Side-chain recognition between a minibinder and a BrnT family toxin

The target is a bacterial BrnT family toxin.

Target sequence: MDFLKLSGFEWDEGNLKKILERIDPHIVEMAFLGEPWVALSQKFSKGEPRWFLINQVENRHVFVVFTIRGNKIRVVSARRMHSKEVKHYEKEFKKKEKTD

Starting minibinder sequence: SKKFRKAIREIRKAIIEALKKGNEKLFKKLAKEFYKELSKLKSFKDIKKAFLKFHRKMWKEYRKGNIKESYLKALAIIYKAVFKALNQ

Predicted complex (target, then binder):
């Protein structure tokens, strides 16, 4: 995934309203900066590829599901993560980075 | 460093471009504050902190109805420059 070629986010009434019910879009956009953990999501990929992203913004971990449409990021869902959930994902990412 | 100074210069250019597209008083005030803060920064970590503060204020004012949706496009210009600086 080459995020450097993307031209920003695609927000419209379809996704922005839904995201606002759960989390500030400010948090969602900031989650893409720096060193997010990103993986292709087979669970959420249907008809088009979808990725999930985990990062920390303002001392809170955020889980984002997104796709790419044109050259823009379209956020499908986003939410804050519970501490136990964070620990599970960190272990899985550490195992992948450390594999032979 | 040359890389850091280049990043600051590119973010400043993006702010100027964004101001041409968004002339609302509140947007201009917030963008001008971020522009001024850039001269005080000494690291890429500082860029992230300063931008986070500006970005939060922009979305907060948008949710209040004080900044219109058209100025989120201007914000996106600045975001892209900061993204390039922080994700290279």
């Amino acid at each position: 995934m080459d995020f450097l070629k993307l031209s920003g986010f695609e927000w419209d009434e379809g996704n922005l309203k839904k995201i606002l019910e759960r989390i500030d879009p400010h948090i969602v956009e900031m989650a893409f900066l720096g060193e997010p953990w990103v993986a292709l999501s087979q669970k959420f990929s249907k008809g088009e590829p979808r990725w999930f992203l985990i990062n920390q913004v303002e001392n809170r971990h955020v889980f984002v599901v997104f796709t790419i449409r044109g050259n823009k990021i379209r956020v499908v869902s986003a939410r804050r993560m519970h501490s136990k959930e964070v620990k599970h994902y960190e272990k899985e990412f550490k195992k992948k980075e450390k594999t032979d | 460093s040359k890389k850091f100074r280049k990043a600051i210069r590119e973010i400043r250019k993006a702010i100027i471009e964004a101001l041409k597209k968004g002339n609302e008083k509140l947007f201009k005030k917030l963008a001008k504050e971020f522009y001024k803060e850039l001269s005080k920064l000494k690291s890429f970590k500082d860029i992230k902190k300063a931008f986070l503060k500006f970005h939060r204020k922009m979305w907060k004012e948008y949710r209040k109805g004080n900044i219109k949706e058209s100025y989120l496009k201007a914000l996106a210009i600045i975001y892209k420059a900061v993204f390039k600086a922080l994700n290279q």

Every structure and outcome described here comes from computer prediction, not from experiment.

The first variant carries Arg56→Glu, and the result is a large predicted loss. In the starting design, which serves as the template, Arg56 on the binder's third helix lies against target His26, shares a backbone hydrogen bond with it, and forms a salt bridge to target Glu58. The variant has no reliable bound structure, but a likely explanation is that the mutation puts a carboxylate near another carboxylate, turning attraction into repulsion.

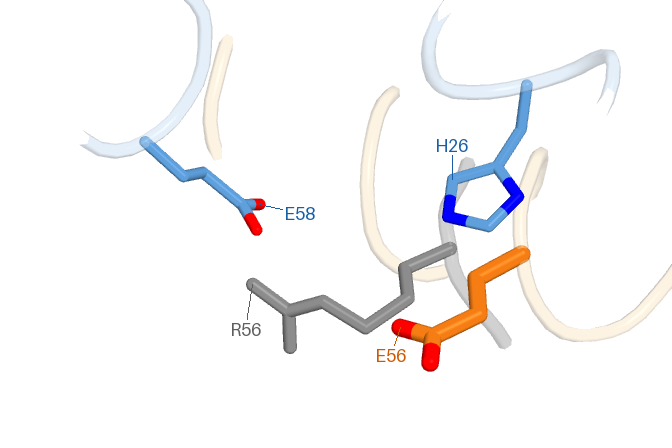
Arg56→Glu beside target His26 and Glu58, with the old side chain in gray, the new one in orange and target residues in blue. In every panel, a dashed line is a polar contact in that particular model; a bond that most other predictions lack is treated as absent in the text.

With Trp59→Phe, the modelled interaction gets much weaker. Binder Trp59, a turn further along the same helix, spreads its indole across target Trp11, Leu16, Pro25, His26 and Glu29. Where the phenylalanine would sit is uncertain. It is still aromatic, but its smaller ring probably cannot cover so broad a patch.

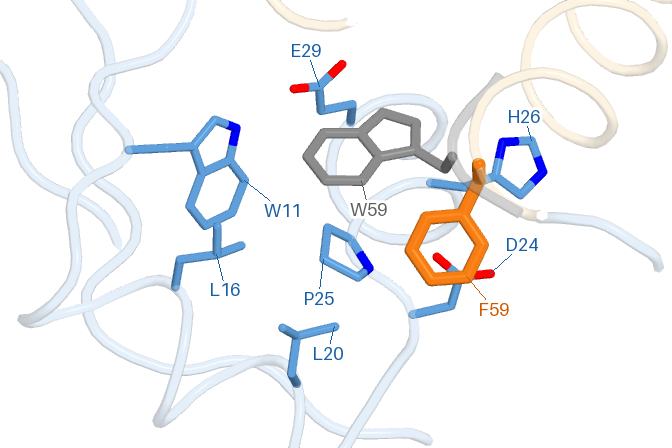
Trp59→Phe, laid onto the template's pose, with target Trp11, Leu16, Pro25, His26 and Glu29.

Phe83→Arg, on the binder's fourth helix, is predicted to be highly damaging. The template's phenylalanine rests in a hydrophobic cluster of target Phe3, Leu4, Phe32 and Leu33. No dependable complex emerges with arginine, presumably because its charged group would have to shed water among side chains that offer nothing in return.

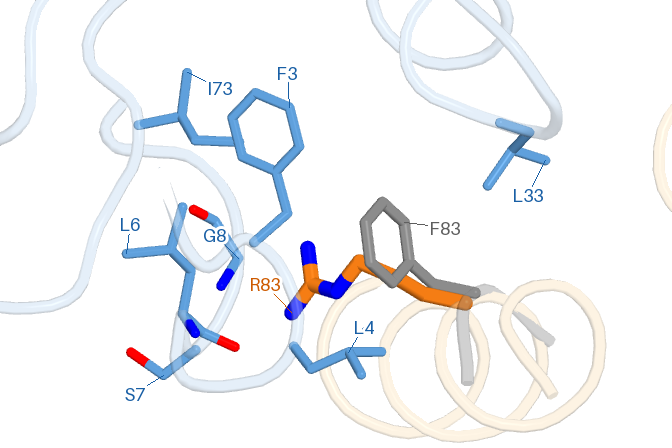
Phe83→Arg, laid onto the template's pose, with target Phe3, Leu4, Leu6 and Leu33.

Combining Lys48→Met, Trp59→Tyr and Tyr79→Val gives a large predicted loss. Binder Lys48 only grazes target Leu33, but Trp59 is extensively engaged, and binder Tyr79 lies against target Phe9, Glu29 and Leu33 while hydrogen bonding to the Glu29 backbone. Valine has neither the reach nor the hydroxyl for that role. Shrinking both aromatic residues may explain why the variant cannot be placed with confidence, although no single mutation can be blamed.

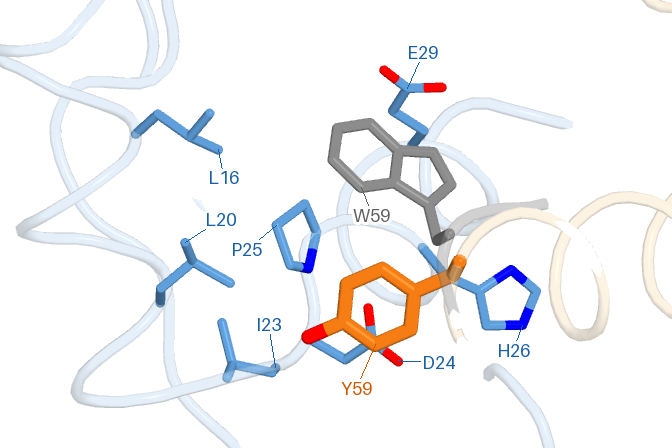
Trp59→Tyr, laid onto the template's pose, with target Leu16, Pro25, His26 and Glu29.

When Phe83→Tyr is paired with Leu86→Phe, the modelled interaction becomes far weaker. Both original residues touch target Leu33, and the contacts of their replacements are unresolved. Tyrosine brings a hydroxyl to a nonpolar patch, and phenylalanine adds rigid bulk next door. Either change, or both together, could spoil the fit.

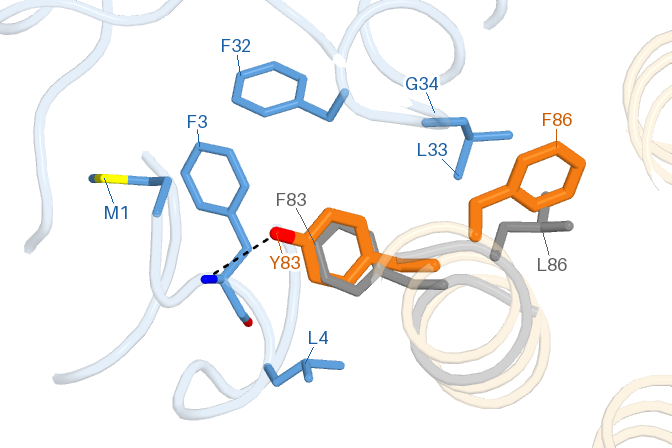
Phe83→Tyr and Leu86→Phe with target Phe3, Leu4, Phe32 and Leu33.

Arg56→Ile together with Lys80→Tyr is predicted to be severely damaging. Binder Lys80 merely brushes target Leu6 and Ser7, whereas Arg56 engages target His26 and Glu58. The variant yields no trustworthy pose. Trading a long cation for a short, branched hydrocarbon is a plausible cause, but the new tyrosine may also contribute.

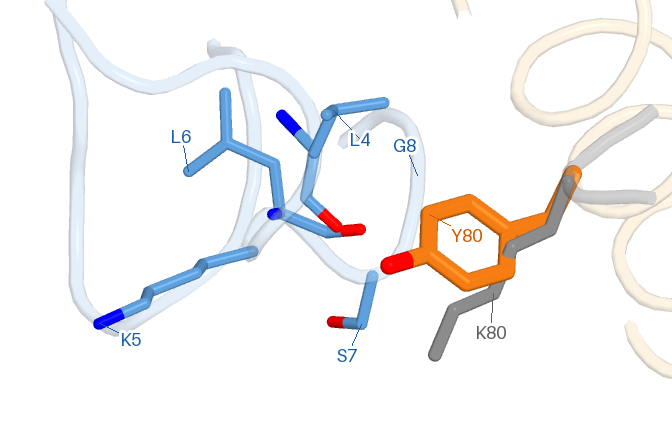
Lys80→Tyr, laid onto the template's pose, with target Leu4, Lys5, Leu6 and Ser7.

The single mutation Leu52→Phe brings a predicted gain. On the binder's third helix, leucine contacts target His26, Met30 and Glu58. Phenylalanine keeps these partners and also reaches target Ile27 and Val57, which suggests that the ring covers hydrophobic surface the leucine leaves unused. This variant becomes the template.

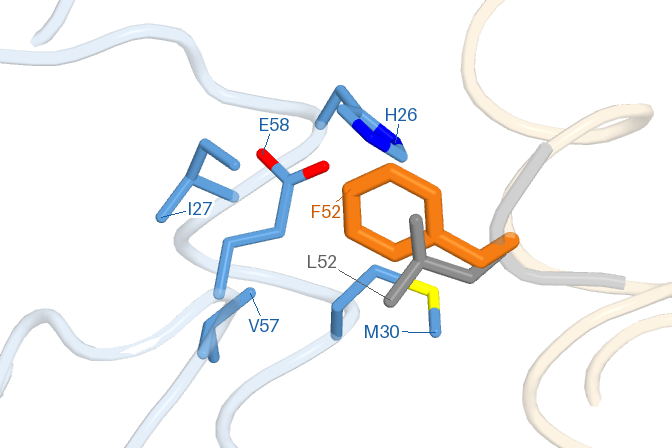
Leu52→Phe with target His26, Ile27, Met30, Val57 and Glu58.

Adding His55→Tyr, Phe83→Arg and Ala85→Val makes the modelled interaction much weaker. Binder His55 hydrogen bonds to target His26 and Glu29 and nestles against both, as well as Met30, while binder Ala85 has no lasting contact with the target. The variant's binding geometry is undetermined. Arginine at 83 is already highly damaging alone in the starting design, so this result says little about the other two mutations.

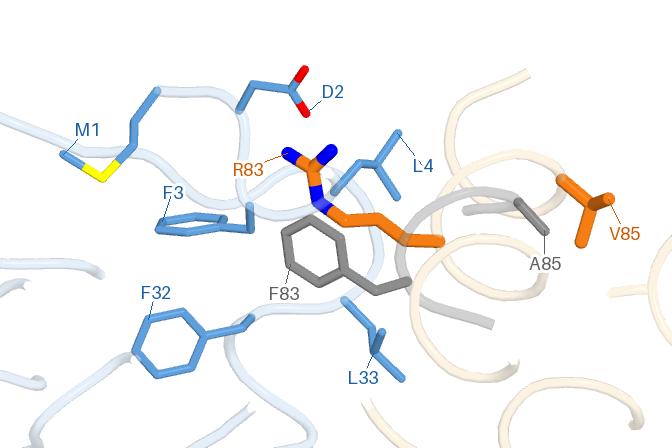
Phe83→Arg and Ala85→Val with target Phe3, Leu4, Phe32 and Leu33.

A variant with His55→Tyr and Leu86→Lys shows a large predicted loss, and no well-defined complex. Tyrosine is longer than histidine and may be unable to reproduce its hydrogen bonds to target His26 and Glu29. Lysine, meanwhile, puts a charge where leucine meets target Leu33. The two effects cannot be separated.

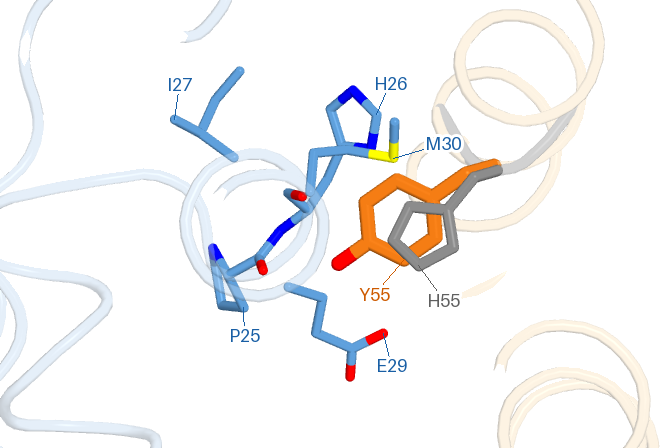
His55→Tyr, laid onto the template's pose, with target His26, Glu29 and Met30.

Arg56→Lys with Asn87→Gln is predicted to be tolerated, with essentially no change. Lysine stays against target His26 and makes a backbone hydrogen bond with it, but lacks arginine's salt bridge to target Glu58. In the binder's terminal loop, Asn87 hydrogen bonds to the backbone of target Phe32 and Gly34 and touches Leu33 and Gly34. Glutamine keeps the Gly34 bond and leans on target Leu4 instead. Binder Phe52 also loses touch with target Ile27. The salt bridge thus appears dispensable, at least when position 56 stays positive. The template is unchanged.

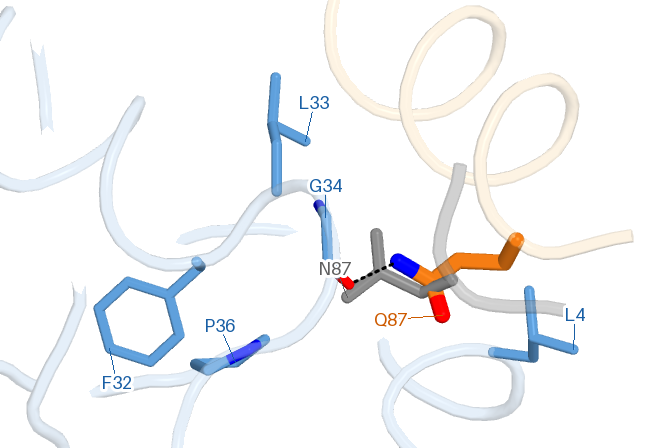
Asn87→Gln with target Leu4, Phe32, Leu33 and Gly34.

With Lys48→Tyr, Arg56→Lys and Leu72→Met, the modelled interaction gets stronger. Where binder Lys48 only skims target Met30, Leu33 and Gln56, tyrosine settles onto Met30 and Leu33. Binder Lys56 again engages target His26 without the salt bridge, and neither residue at binder position 72 holds a steady contact. An aromatic ring on nonpolar surface is an appealing explanation, but no variant tests it alone. All three mutations enter the template.

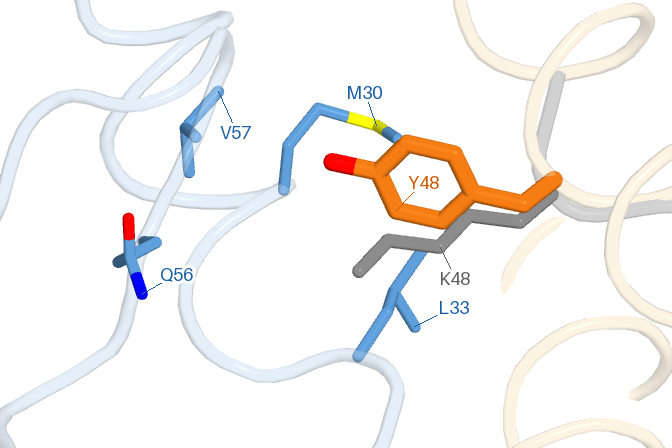
Lys48→Tyr with target Met30, Leu33, Gln56 and Val57.

Lys56→His produces a large predicted loss. The template's lysine lies along target His26, with a backbone hydrogen bond between them, whereas the histidine variant has no credible placement. Histidine is shorter and mostly uncharged at neutral pH, so it may lack the reach or the charge that this site near target Glu58 seems to prefer.

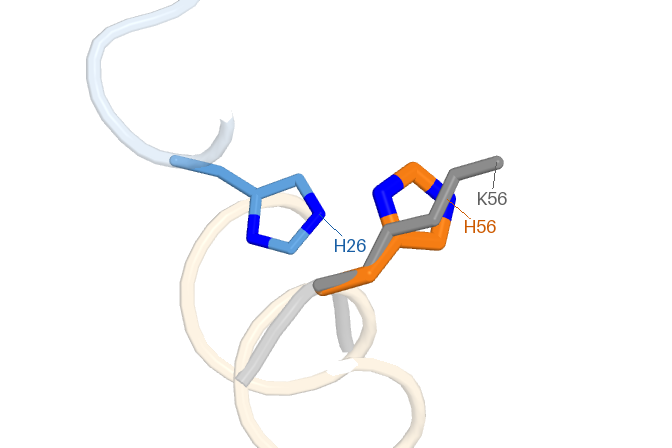
Lys56→His, laid onto the template's pose, with target His26.

At the same position, Lys56→Leu is predicted to be highly damaging. Leucine could in principle mimic the hydrocarbon stem that lysine lays against target His26, yet the binder's position becomes uncertain. Taken with the glutamate, isoleucine and histidine variants, this points to a need for a long, flexible, positive side chain.

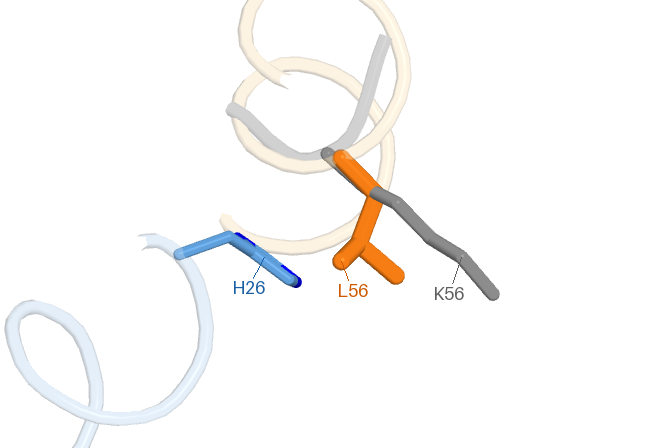
Lys56→Leu, laid onto the template's pose, with target His26.

Arg63→Leu combined with Phe83→Leu is predicted to be advantageous. Binder Leu63 preserves the contact with target Leu20 while giving up a salt bridge to target Asp24. In this template Phe83 touches target Phe3, Phe32 and Leu33, and its replacement touches Phe3, Leu4 and Leu33. Elsewhere, binder Trp59 gains a hydrogen bond to target Glu29 and binder Lys80 gains one to the backbone of target Leu4, while binder Tyr48 parts from target Leu33. These scattered changes suggest a subtle reseating of the interface, which cannot be credited to either leucine alone. Both are carried into the template.

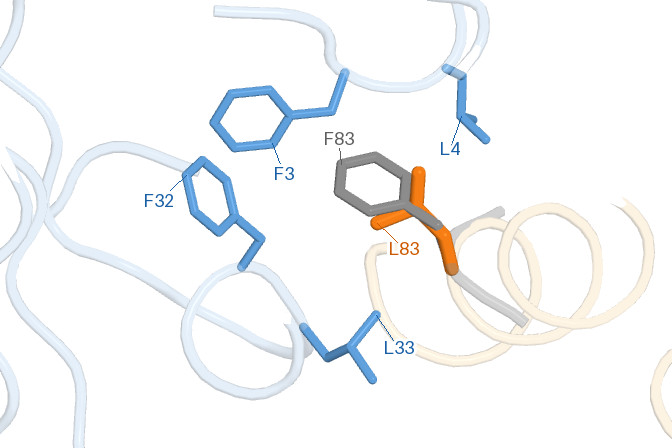
Phe83→Leu with target Phe3, Leu4, Phe32 and Leu33.

Lys80→Arg and Asn87→Thr together leave the modelled interaction about as strong as before. Arginine retains the hydrogen bond to the backbone of target Leu4 and adds another to that of Leu6, and binder Tyr48 regains target Leu33. The shorter threonine loses asparagine's bonds to the backbone of target Phe32 and Gly34, making only glancing contact with Leu4 and Gly34. These changes may cancel, and neither mutation is kept.

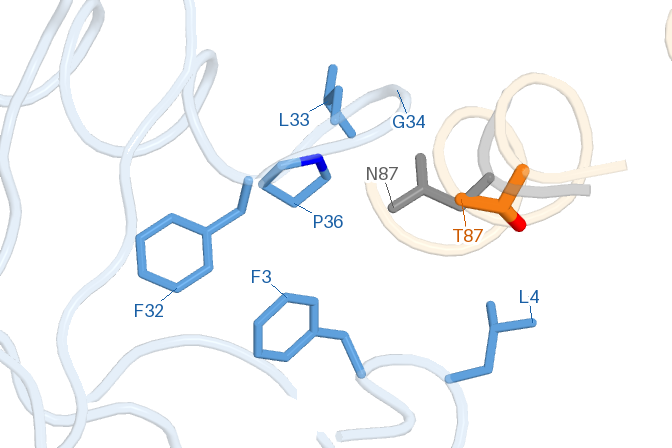
Asn87→Thr with target Leu4, Phe32, Leu33 and Gly34.

For Trp59→Tyr with Gln88→Trp, the outcome is a large predicted loss. Binder Gln88 has no persistent partner in this template, whereas Trp59 both covers the patch around target Trp11, Leu16 and Pro25 and hydrogen bonds to target Glu29. The new contacts cannot be read reliably. Removal of the indole is the likelier cause, in line with the other variants at 59, though an effect of the terminal tryptophan is not excluded.

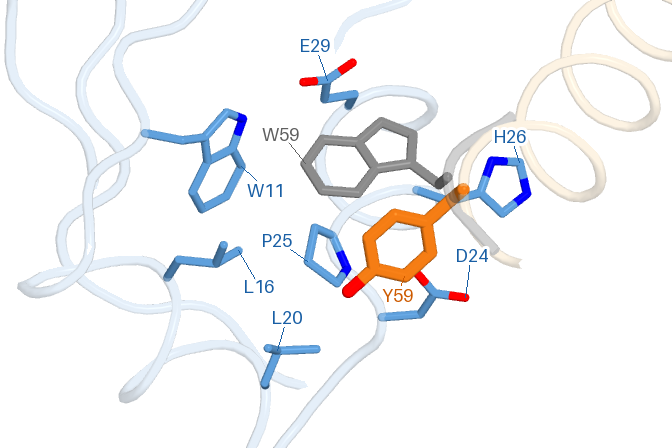
Trp59→Tyr, laid onto the template's pose, with target Trp11, Leu16, Pro25, His26 and Glu29.

The best design is therefore the template carrying Lys48→Tyr, Leu52→Phe, Arg56→Lys, Arg63→Leu, Leu72→Met and Phe83→Leu. It shows a large predicted gain over the starting design, and its interface is modelled with confidence.

Final sequence: SKKFRKAIREIRKAIIEALKKGNEKLFKKLAKEFYKELSKLKSFKDIYKAFFKFHKKMWKEYLKGNIKESYMKALAIIYKAVLKALNQ

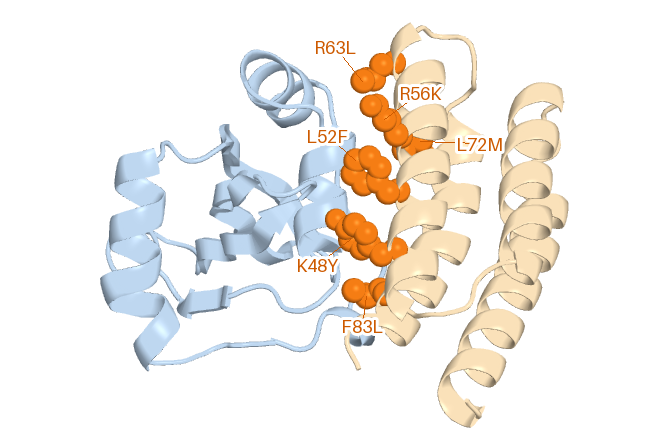
The final complex, with the target in pale blue, the binder in pale orange and the side chains that differ from the start as orange spheres.

Against this target, the predictions favor a binder whose third helix lies across target His26, Glu29 and Met30. On that helix they favor phenylalanine at 52, extending to target Ile27 and Val57, lysine or arginine at 56, and tryptophan at 59 for the broad patch by target Trp11 and Leu16. Binder His55 supplies hydrogen bonds and is best retained, although it is only ever replaced alongside other residues. Binder Tyr48 and Phe51 cover target Met30, and Leu63 meets target Leu20. Neither starting salt bridge survives in the best design.

On the fourth helix and the loop beyond, the predictions favor hydrophobic cover for target Phe3, Leu4 and Leu33. The best design provides it with Tyr79, Leu83 and Leu86, and phenylalanine also serves at 83. Binder Tyr79, Lys80 and Asn87 add hydrogen bonds to the target backbone, with some latitude at 80 and 87. The clearest things to avoid are a smaller ring at 59, an acidic or neutral residue at 56, and arginine at 83. Tyrosine at 55, 80 or 83, valine at 79, and phenylalanine or lysine at 86 are also suspect, though their predicted losses come only from combined mutations.